Student: The target is a rhodanese-related sulfurtransferase from Pseudomonadota: MSLKTLQEIVAETKQSLHCLTPQAASEALEGNSDALVIDVREPGEVADKRPRGTINIPRGVLEMKITDYTMDPDQPIYLHCATGGRAALAAASLEHMGFNSVSIIDCSCDDLITQIGAA

The starting antibody Fv, numbered sequentially along each chain, is: VH: QVQLVQSGAEVKKPGSSVKVSCKTSGGSISNYDINWVRQAPGQGPEWMGRVNPGKDKTNYAQKFQGRITITADKSTSTAYMELSSLTSEDTAIYYCARFRFNPFRPGEDYWGQGTLVTVSS VL: QSVLTQPPSASGTPGQRVTISCSGSSSIIGITFVNWYQHLPGTAPKLLMSSDDDRASGVPARFSGSKSGTSASLAISGLRSEDEADYYCASAEYKLKTWVFGGGTKLTVL

Structure prediction before any mutation:
């Protein structure tokens, strides 16, 4: 029995997630003053290339840091990363914590920046 | 073009209440916060609270909790801010504002013209 | 509620670069976005910068913003006489779902 690949795990995880294109995410965020948009990449990746209007909380510390922002189970949370894999796993973890309004922006960071611009 | 038009200036006695209106034209009110910010003479702006008519949600600054009520009427696209138990320290220009809150787009906001409220005996 | 602290005044001559600071705690500036507003007498405040460093629509490129740790800065390069105004930082408190403004900086162009 071989290990599941990252691609297999991400695909399985996305089946139960709310996945958005960058355009759909931008439309959903319009007027949504409470939404948190979280980039789960490492700080070095963010220093090189940063999408407009995102908060960086690295995947590895997300669960411990998210409570600095919110304790509301209905908090709208949008996650992205470099290619969508880390965002999918992060979303599943936040849903396991009890967050009810988690979405991923399912695109590359380059595609996201093309749609919304860089900081 | 979105415009916010406020009710006219008011002169009030201490202990009374004031209710300021803010009518939005040129766009939907439903999914946008209407914020209330005041600025007393010689002081910086002070955020008082907000209403989101579509989400039926309000939030107030702690300083005003218990004295402020912010409401909205979607059918007339009008938000209201009522402040009770007025003192001379409440003399200020009161603004309504719609902040464009979309972190994926350049910031843009719309402000009302301001309503002067003077509290004097 | 958190406090945002600005110097009460700043000054410069035309053509200079001026920086206005905004200090807060790690629980607000350290985890939130900072916006900047320009306020001219007789008018409503005008948004200059959102999300720390994102220039609002129609704002000249000589305005820029930055954030490091618990401090944010608005910089104005190529200072002009029309830049004489009050400048305010503002930030959200995510947990409380509220906003806070700084006390303001009066910029004088000499």
């Amino acid at each position: 029995m071989s290990l599941k690949t990252l691609q297999e795990i991400v695909a399985e995880t996305k089946q139960s997630l709310h996945c958005l294109t960058p355009q759909a995410a931008s439309e959903a965020l319009e007027g949504n003053s409470d939404a948190l948009v979280i980039d789960v990449r490492e700080p070095g990746e963010v220093a090189d290339k940063r999408p407009r209007g995102t908060i960086n909380i690295p995947r590895g510390v997300l669960e411990m840091k998210i409570t600095d922002y919110t304790m509301d189970p209905d908090q709208p949370i949008y996650l992205h990363c470099a290619t969508g894999g880390r965002a999918a796993l992060a979303a599943a973890s936040l849903e396991h914590m009890g967050f009810n309004s988690v979405s991923i922006i399912d695109c590359s960071c380059d595609d996201l920046i093309t749609q919304i611009g860089a900081a | 073009q979105v415009q916010l038009v406020q009710s006219g200036a008011e002169v009030k006695k201490p202990g009374s209440s004031v209710k300021v209106s803010c009518k939005t034209s040129g766009g939907s009110i439903s999914n946008y916060d209407i914020n209330w910010v005041r600025q007393a003479p010689g002081q910086g702006p002070e955020w008082m609270g907000r209403v989101n008519p579509g989400k039926d949600k309000t939030n107030y600054a702690q300083k005003f909790q218990g004295r402020i009520t912010i409401t909205a009427d979607k059918s007339t696209s009008t938000a209201y801010m009522e402040l009770s138990s007025l003192t001379s320290e409440d003399t200020a220009i009161y603004y309504c504002a719609r902040f464009r809150f979309n972190p994926f787009r350049p910031g843009e906001d719309y402000w009302g013209q301001g309503t002067l409220v003077t509290v004097s005996s | 509620q958190s406090v945002l602290t600005q110097p009460p005044s700043a000054s410069g001559t035309p053509g200079q670069r001026v920086t206005i600071s905004c200090s807060g705690s790690s629980s607000i500036i350290g985890i939130t976005f900072v916006n900047w507003y320009q306020h001219l007498p007789g008018t409503a405040p005008k948004l200059l910068m959102s999300s720390d460093d994102d220039r609002a629509s129609g704002v000249p490129a000589r305005f820029s913003g930055s954030k490091s740790g618990t401090s944010a800065s608005l910089a104005i390069s190529g200072l002009r006489s029309e830049d004489e105004a009050d400048y305010y930082c503002a930030s959200a408190e995510y947990k409380l779902k509220t906003w806070v403004f700084g006390g303001g900086t009066k910029l004088t162009v000499l």

Tutor: Every structure and every effect on binding described here is computed, not measured.

Student: In the first trial, how does heavy P103L with light S51G affect binding?

Tutor: Predicted binding is essentially unaltered, so the starting design remains our reference. In CDR-H3, heavy P103 rests against target L29 and G53, whereas leucine only grazes target R52 and G53. Light position 51 is marginal with either residue. Heavy N102 also loses its hydrogen bond to target E30, apparently at little cost.

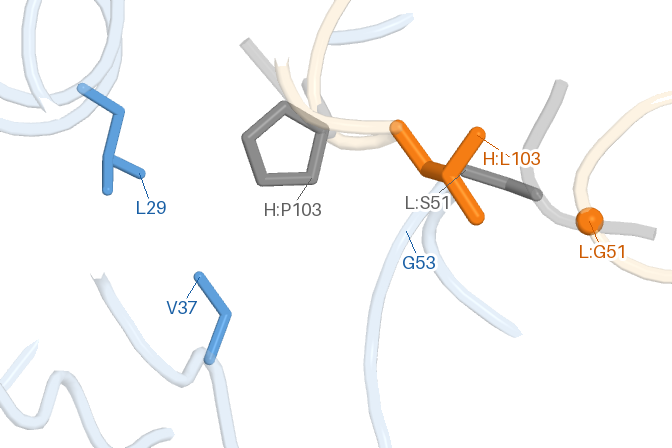
Heavy P103L and light S51G with target L29, V37 and G53; old side chains are gray, new ones orange and target residues blue. Each close-up shows one of several predicted models, with close polar atoms joined by dashes; the text goes by what most predictions agree on, which may be fewer bonds.

Student: Is the heavy R50G/K55G variant a weaker or stronger partner?

Tutor: Far weaker, the prediction suggests, and it cannot be placed reliably on the target. In CDR-H2, heavy R50 normally hydrogen-bonds to target S33 and forms a salt bridge with target D34, while heavy K55 only brushes the surface. Losing the arginine is the likelier cause, though two glycines could also loosen the loop.

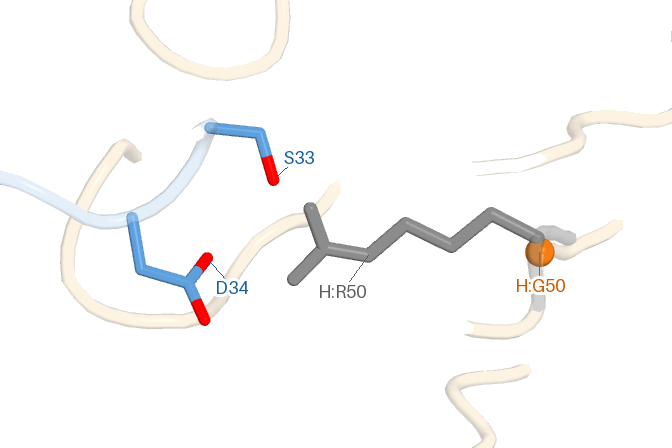
Heavy R50G with target S33 and D34, the variant laid onto the earlier design's pose.

Student: What is the impact of heavy R100Y/F101L with light E93I?

Tutor: Computed binding strength stays about the same, and the reference stands. Tyrosine gives up heavy R100's salt bridge with target E30, leucine makes slighter contact with target S33 than phenylalanine does, and neither residue at light 93 engages the target. The contacts don't explain why these losses are tolerated.

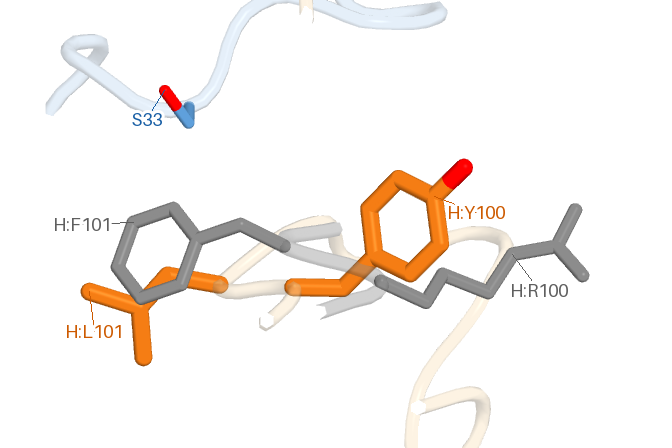
Heavy F101L/R100Y with target S33, the old binder laid onto the new pose.

Student: Does heavy Y32N/F104V hurt or help?

Tutor: Neither, in the model, so we keep the reference. Asparagine loses heavy Y32's hydrogen bond to target E30. Heavy F104 covers a largely hydrophobic patch including target L29, I105, L112 and I116, of which valine keeps only L29. New contacts may compensate, including a salt bridge from heavy K57 to target D72.

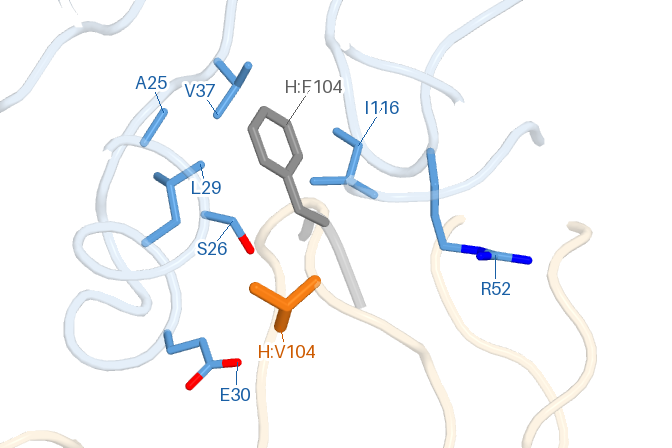
Heavy F104V with target residues including S26, L29, V37 and I116.

Student: Does heavy S30T/N31K with light Y94W leave affinity intact?

Tutor: Predicted affinity actually increases, and this becomes the reference. In CDR-L3, light Y94 lies against target L36, I55 and Y69; the larger tryptophan keeps those and also reaches target D34 and A35. Heavy K31 now leans on target E30, while heavy position 30 stays out of contact. Broader coverage by tryptophan is a plausible cause, but the swaps share the credit.

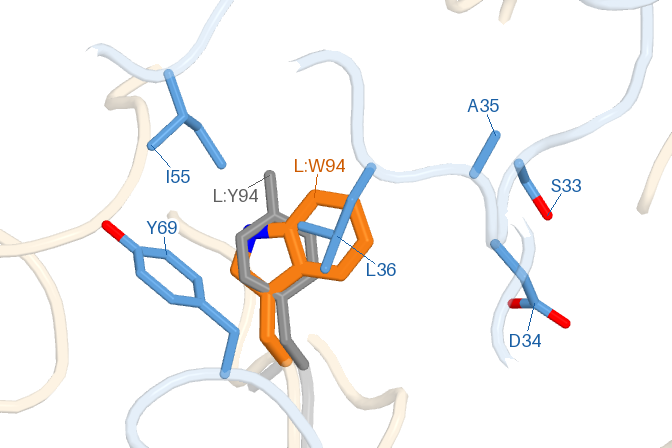
Light Y94W with target S33, D34, A35, L36, I55 and Y69.

Student: After heavy Y32K/P103S, does the binder attach better?

Tutor: No, it is predicted to attach less well, so both swaps are dropped. Lysine trades tyrosine's hydrogen bond for a salt bridge with target E30. But heavy P103, which in this reference nestles against target L29, V37 and I116, becomes a serine that hardly reaches the target, and heavy N102 loses hydrogen bonds. Since leucine is tolerated earlier, a small polar residue may be the problem rather than losing proline itself.

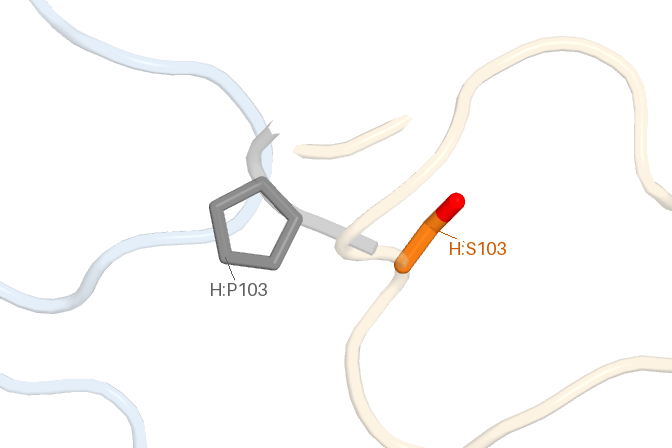
Heavy P103S, the old binder laid onto the new pose, with no target residue close enough to draw.

Student: How would you characterise heavy F104Y with light F33L?

Tutor: Modelled binding suffers, and the reference holds. Tyrosine keeps target L29, I105 and I116 but loses others, including L112; its hydroxyl may be awkward on so greasy a surface. In CDR-L1, light F33 spans target G53, T54 and I55, and leucine lets go of T54. Either swap could be responsible.

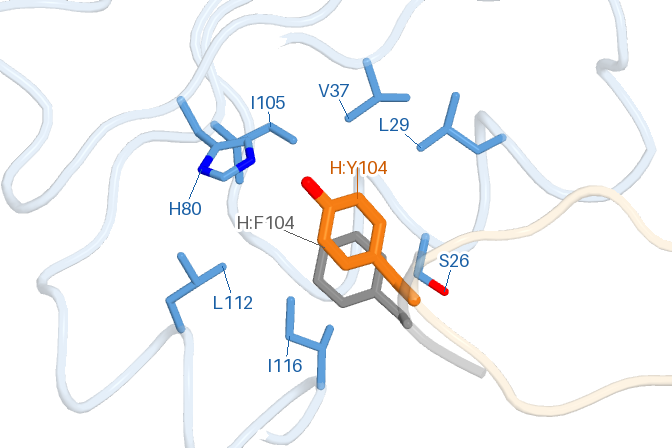
Heavy F104Y with target residues including L29, V37, I105, L112 and I116.

Student: Is heavy K55T/F104H with light F33Y weaker or stronger?

Tutor: Much weaker, by prediction, so it is set aside. Threonine loses heavy K55's hydrogen bond to target N32. The more polar histidine touches only target L29 and V37, abandoning most of phenylalanine's patch. Light Y33 adds hydrogen bonds to the backbone of target T54 and I55, but these do not rescue the combination.

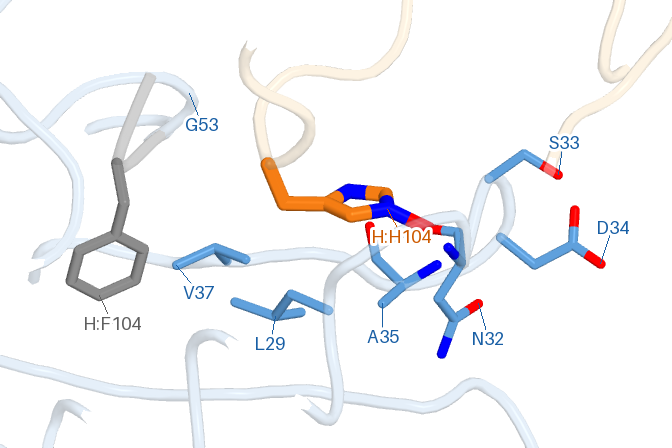
Heavy F104H with target residues including L29, A35 and V37, the old binder laid onto the new pose.

Student: What does heavy N102L with light W94S do to binding strength?

Tutor: It decreases in the prediction, leaving the reference in place. Heavy N102 hydrogen-bonds to target E30 and the backbone of target S26, which leucine's side chain cannot do. Light S94 gains a hydrogen bond to the backbone of target Y69 but leaves the rest of tryptophan's surface uncovered. Heavy F104 also sheds contacts, so the damage may spread beyond the swapped sites.

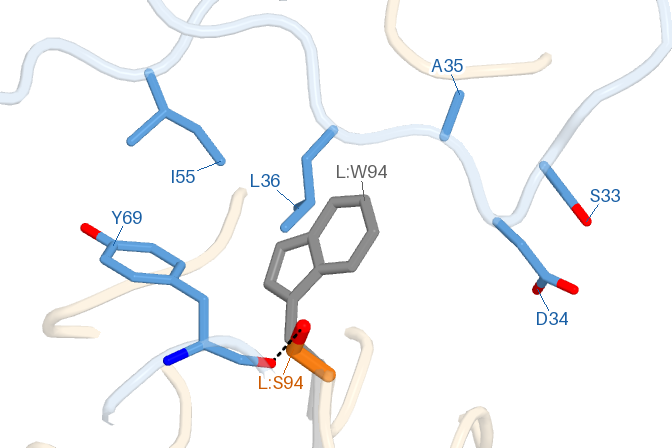
Light W94S with target S33, D34, A35, L36, I55 and Y69.

Student: Does heavy F104L/R105E help or hurt?

Tutor: It hurts computed binding and is not kept. Leucine still reaches target L29 and I116 but loses I105 and L112. Glutamate removes heavy R105's salt bridge with target E30 and moves toward target G31 and S33. With valine tolerated at heavy 104 in an earlier pairing, I suspect the charge reversal near E30, though this trial cannot separate them.

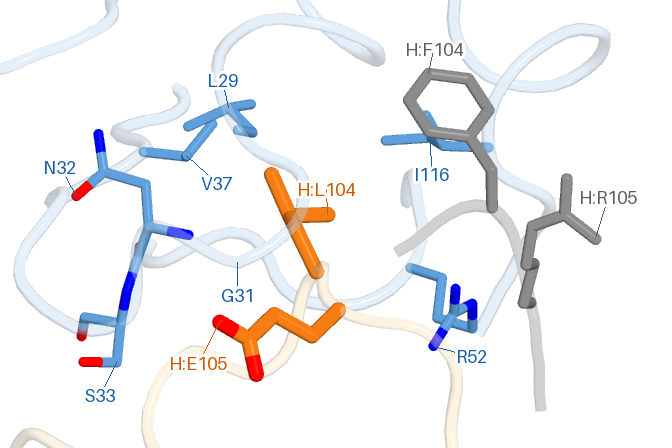
Heavy F104L/R105E with target residues including L29, G31, S33 and I116, the old binder laid onto the new pose.

Student: Is affinity preserved with heavy F101L and light D53K?

Tutor: It is predicted to rise, making this the new reference. Heavy F101 only skims target L29 and S33, whereas L101 forms a backbone-to-backbone hydrogen bond with S33 and lies against target D34. Heavy R100 also gains hydrogen bonds to the backbone of target L29 and E30. Light K53, in CDR-L2, forfeits aspartate's salt bridge with target R50. A resettled CDR-H3 may outweigh that loss, but F101L brings no gain in its earlier combination, so context seems to matter.

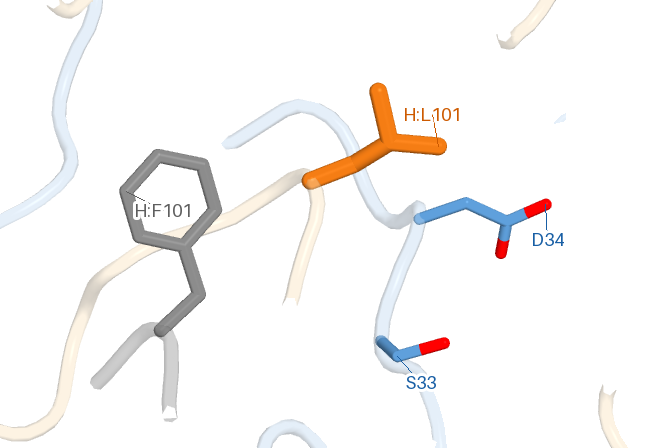
Heavy F101L with target S33 and D34, the old binder laid onto the new pose.

Student: Does the binder attach better with heavy G54K and light W94Y?

Tutor: No, far less well in the model, so neither is carried forward. Heavy position 54 makes no lasting contact either way, though replacing glycine could strain its loop. Tyrosine picks up target I55 but loses tryptophan's reach to target D34 and A35. Heavy R100's new backbone hydrogen bonds disappear too.

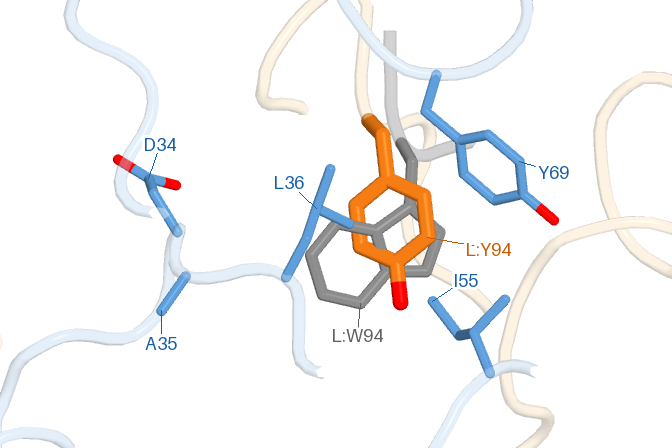
Light W94Y with target D34, A35, L36, I55 and Y69.

Student: What is the effect of heavy P106R with light F33Y?

Tutor: Predicted binding suffers, and the reference is unchanged. Heavy P106 sits against target R52, so arginine there brings like charges together, which is probably unfavourable. Light Y33 keeps only target I55, losing G53 and T54, and the backbone hydrogen bonds it makes in the earlier trial do not recur.

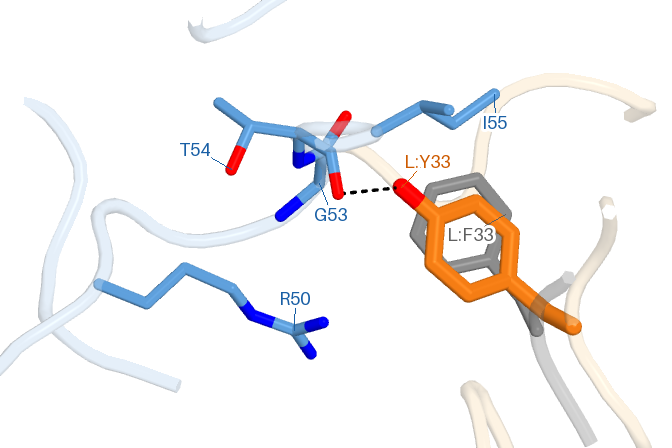
Light F33Y with target R50, G53, T54 and I55.

Student: Is heavy R105F with light K53D/W94Y a stronger or weaker partner?

Tutor: Weaker, the model suggests, so the reference stays. Phenylalanine lies against target L29 and E30 but cannot replace arginine's salt bridge with E30. Light K53 only grazes target A119, and restoring aspartate does not restore its bridge to target R50. Light Y94 again loses target D34 and A35.

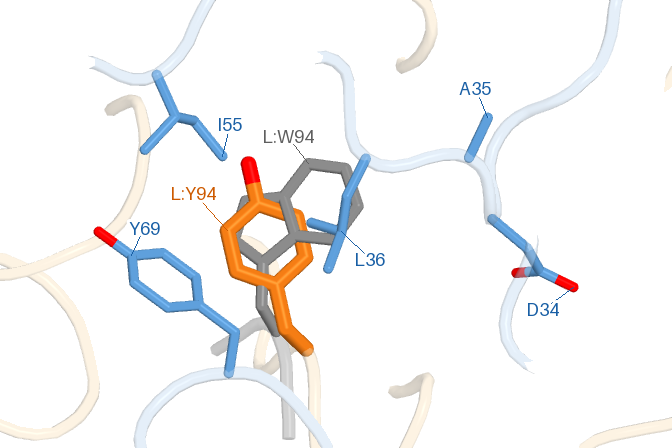
Light W94Y with target D34, A35, L36, I55 and Y69.

Student: How does heavy I34F with light T32N/W94Y affect binding strength?

Tutor: Computed strength falls sharply, and these swaps are discarded. Neither heavy 34 nor light 32 holds the target before or after, so any effect of theirs is presumably indirect. Light Y94 once more gives up target D34 and A35, and heavy R100 loses its backbone hydrogen bonds.

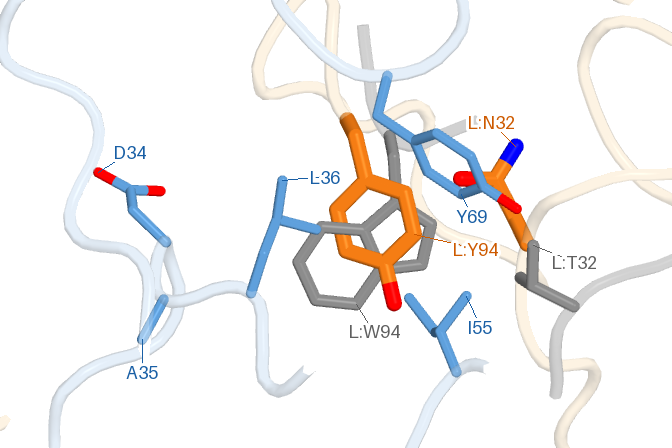
Light W94Y/T32N with target D34, A35, L36, I55 and Y69.

Student: Does heavy G54K with light T32N/W94Y hurt or help?

Tutor: It hurts predicted binding greatly. Heavy K54 and light N32 stay out of contact, like the residues they replace, while light Y94 keeps only target L36. Every trial that removes the tryptophan fares worse, which suggests it matters, although it is never swapped alone.

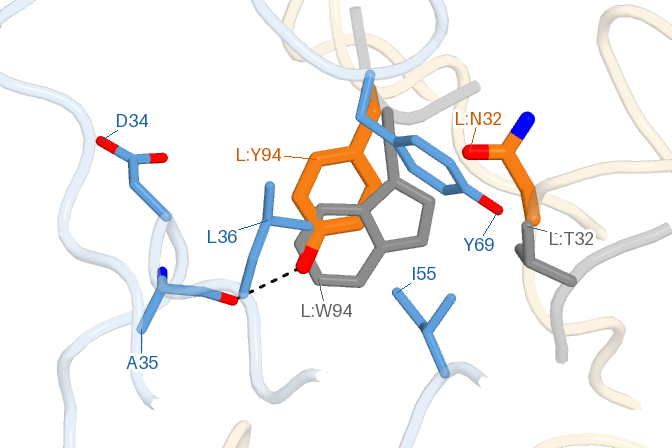
Light W94Y/T32N with target D34, A35, L36, I55 and Y69.

Student: Which design comes out best?

Tutor: The one carrying heavy S30T/N31K/F101L and light D53K/Y94W. It is predicted to bind far better than the start, with moderate confidence in the modelled interface. Its sequence is: VH: QVQLVQSGAEVKKPGSSVKVSCKTSGGSITKYDINWVRQAPGQGPEWMGRVNPGKDKTNYAQKFQGRITITADKSTSTAYMELSSLTSEDTAIYYCARFRLNPFRPGEDYWGQGTLVTVSS VL: QSVLTQPPSASGTPGQRVTISCSGSSSIIGITFVNWYQHLPGTAPKLLMSSDKDRASGVPARFSGSKSGTSASLAISGLRSEDEADYYCASAEWKLKTWVFGGGTKLTVL

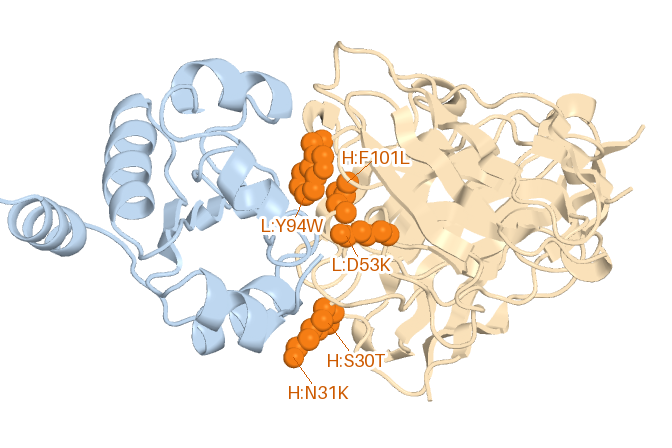
The whole final complex, with the target pale blue, the binder pale orange and side chains that differ from the start as orange spheres.

Student: So what does this target want from a binder?

Tutor: The predictions favor nonpolar cover combined with well-placed positive charge. That means tryptophan at light 94 over target D34 to L36 and Y69, phenylalanine at light 33 along target G53 to I55, and nonpolar residues at heavy 103 and 104, with F104 against target L29 and I116. Heavy R105 pairs with target E30, while heavy R50, heavy K55 and light K97 pair with target D34. Heavy R100, L101 and N102 hydrogen-bond to the target's backbone between L29 and A35.

The predictions disfavor shrinking light 94, putting polar groups at heavy 103 or 104, stripping CDR-H2 of its basic side chains, and placing like charges beside target E30 or R52. Since every trial combines swaps, each of these preferences remains an inference.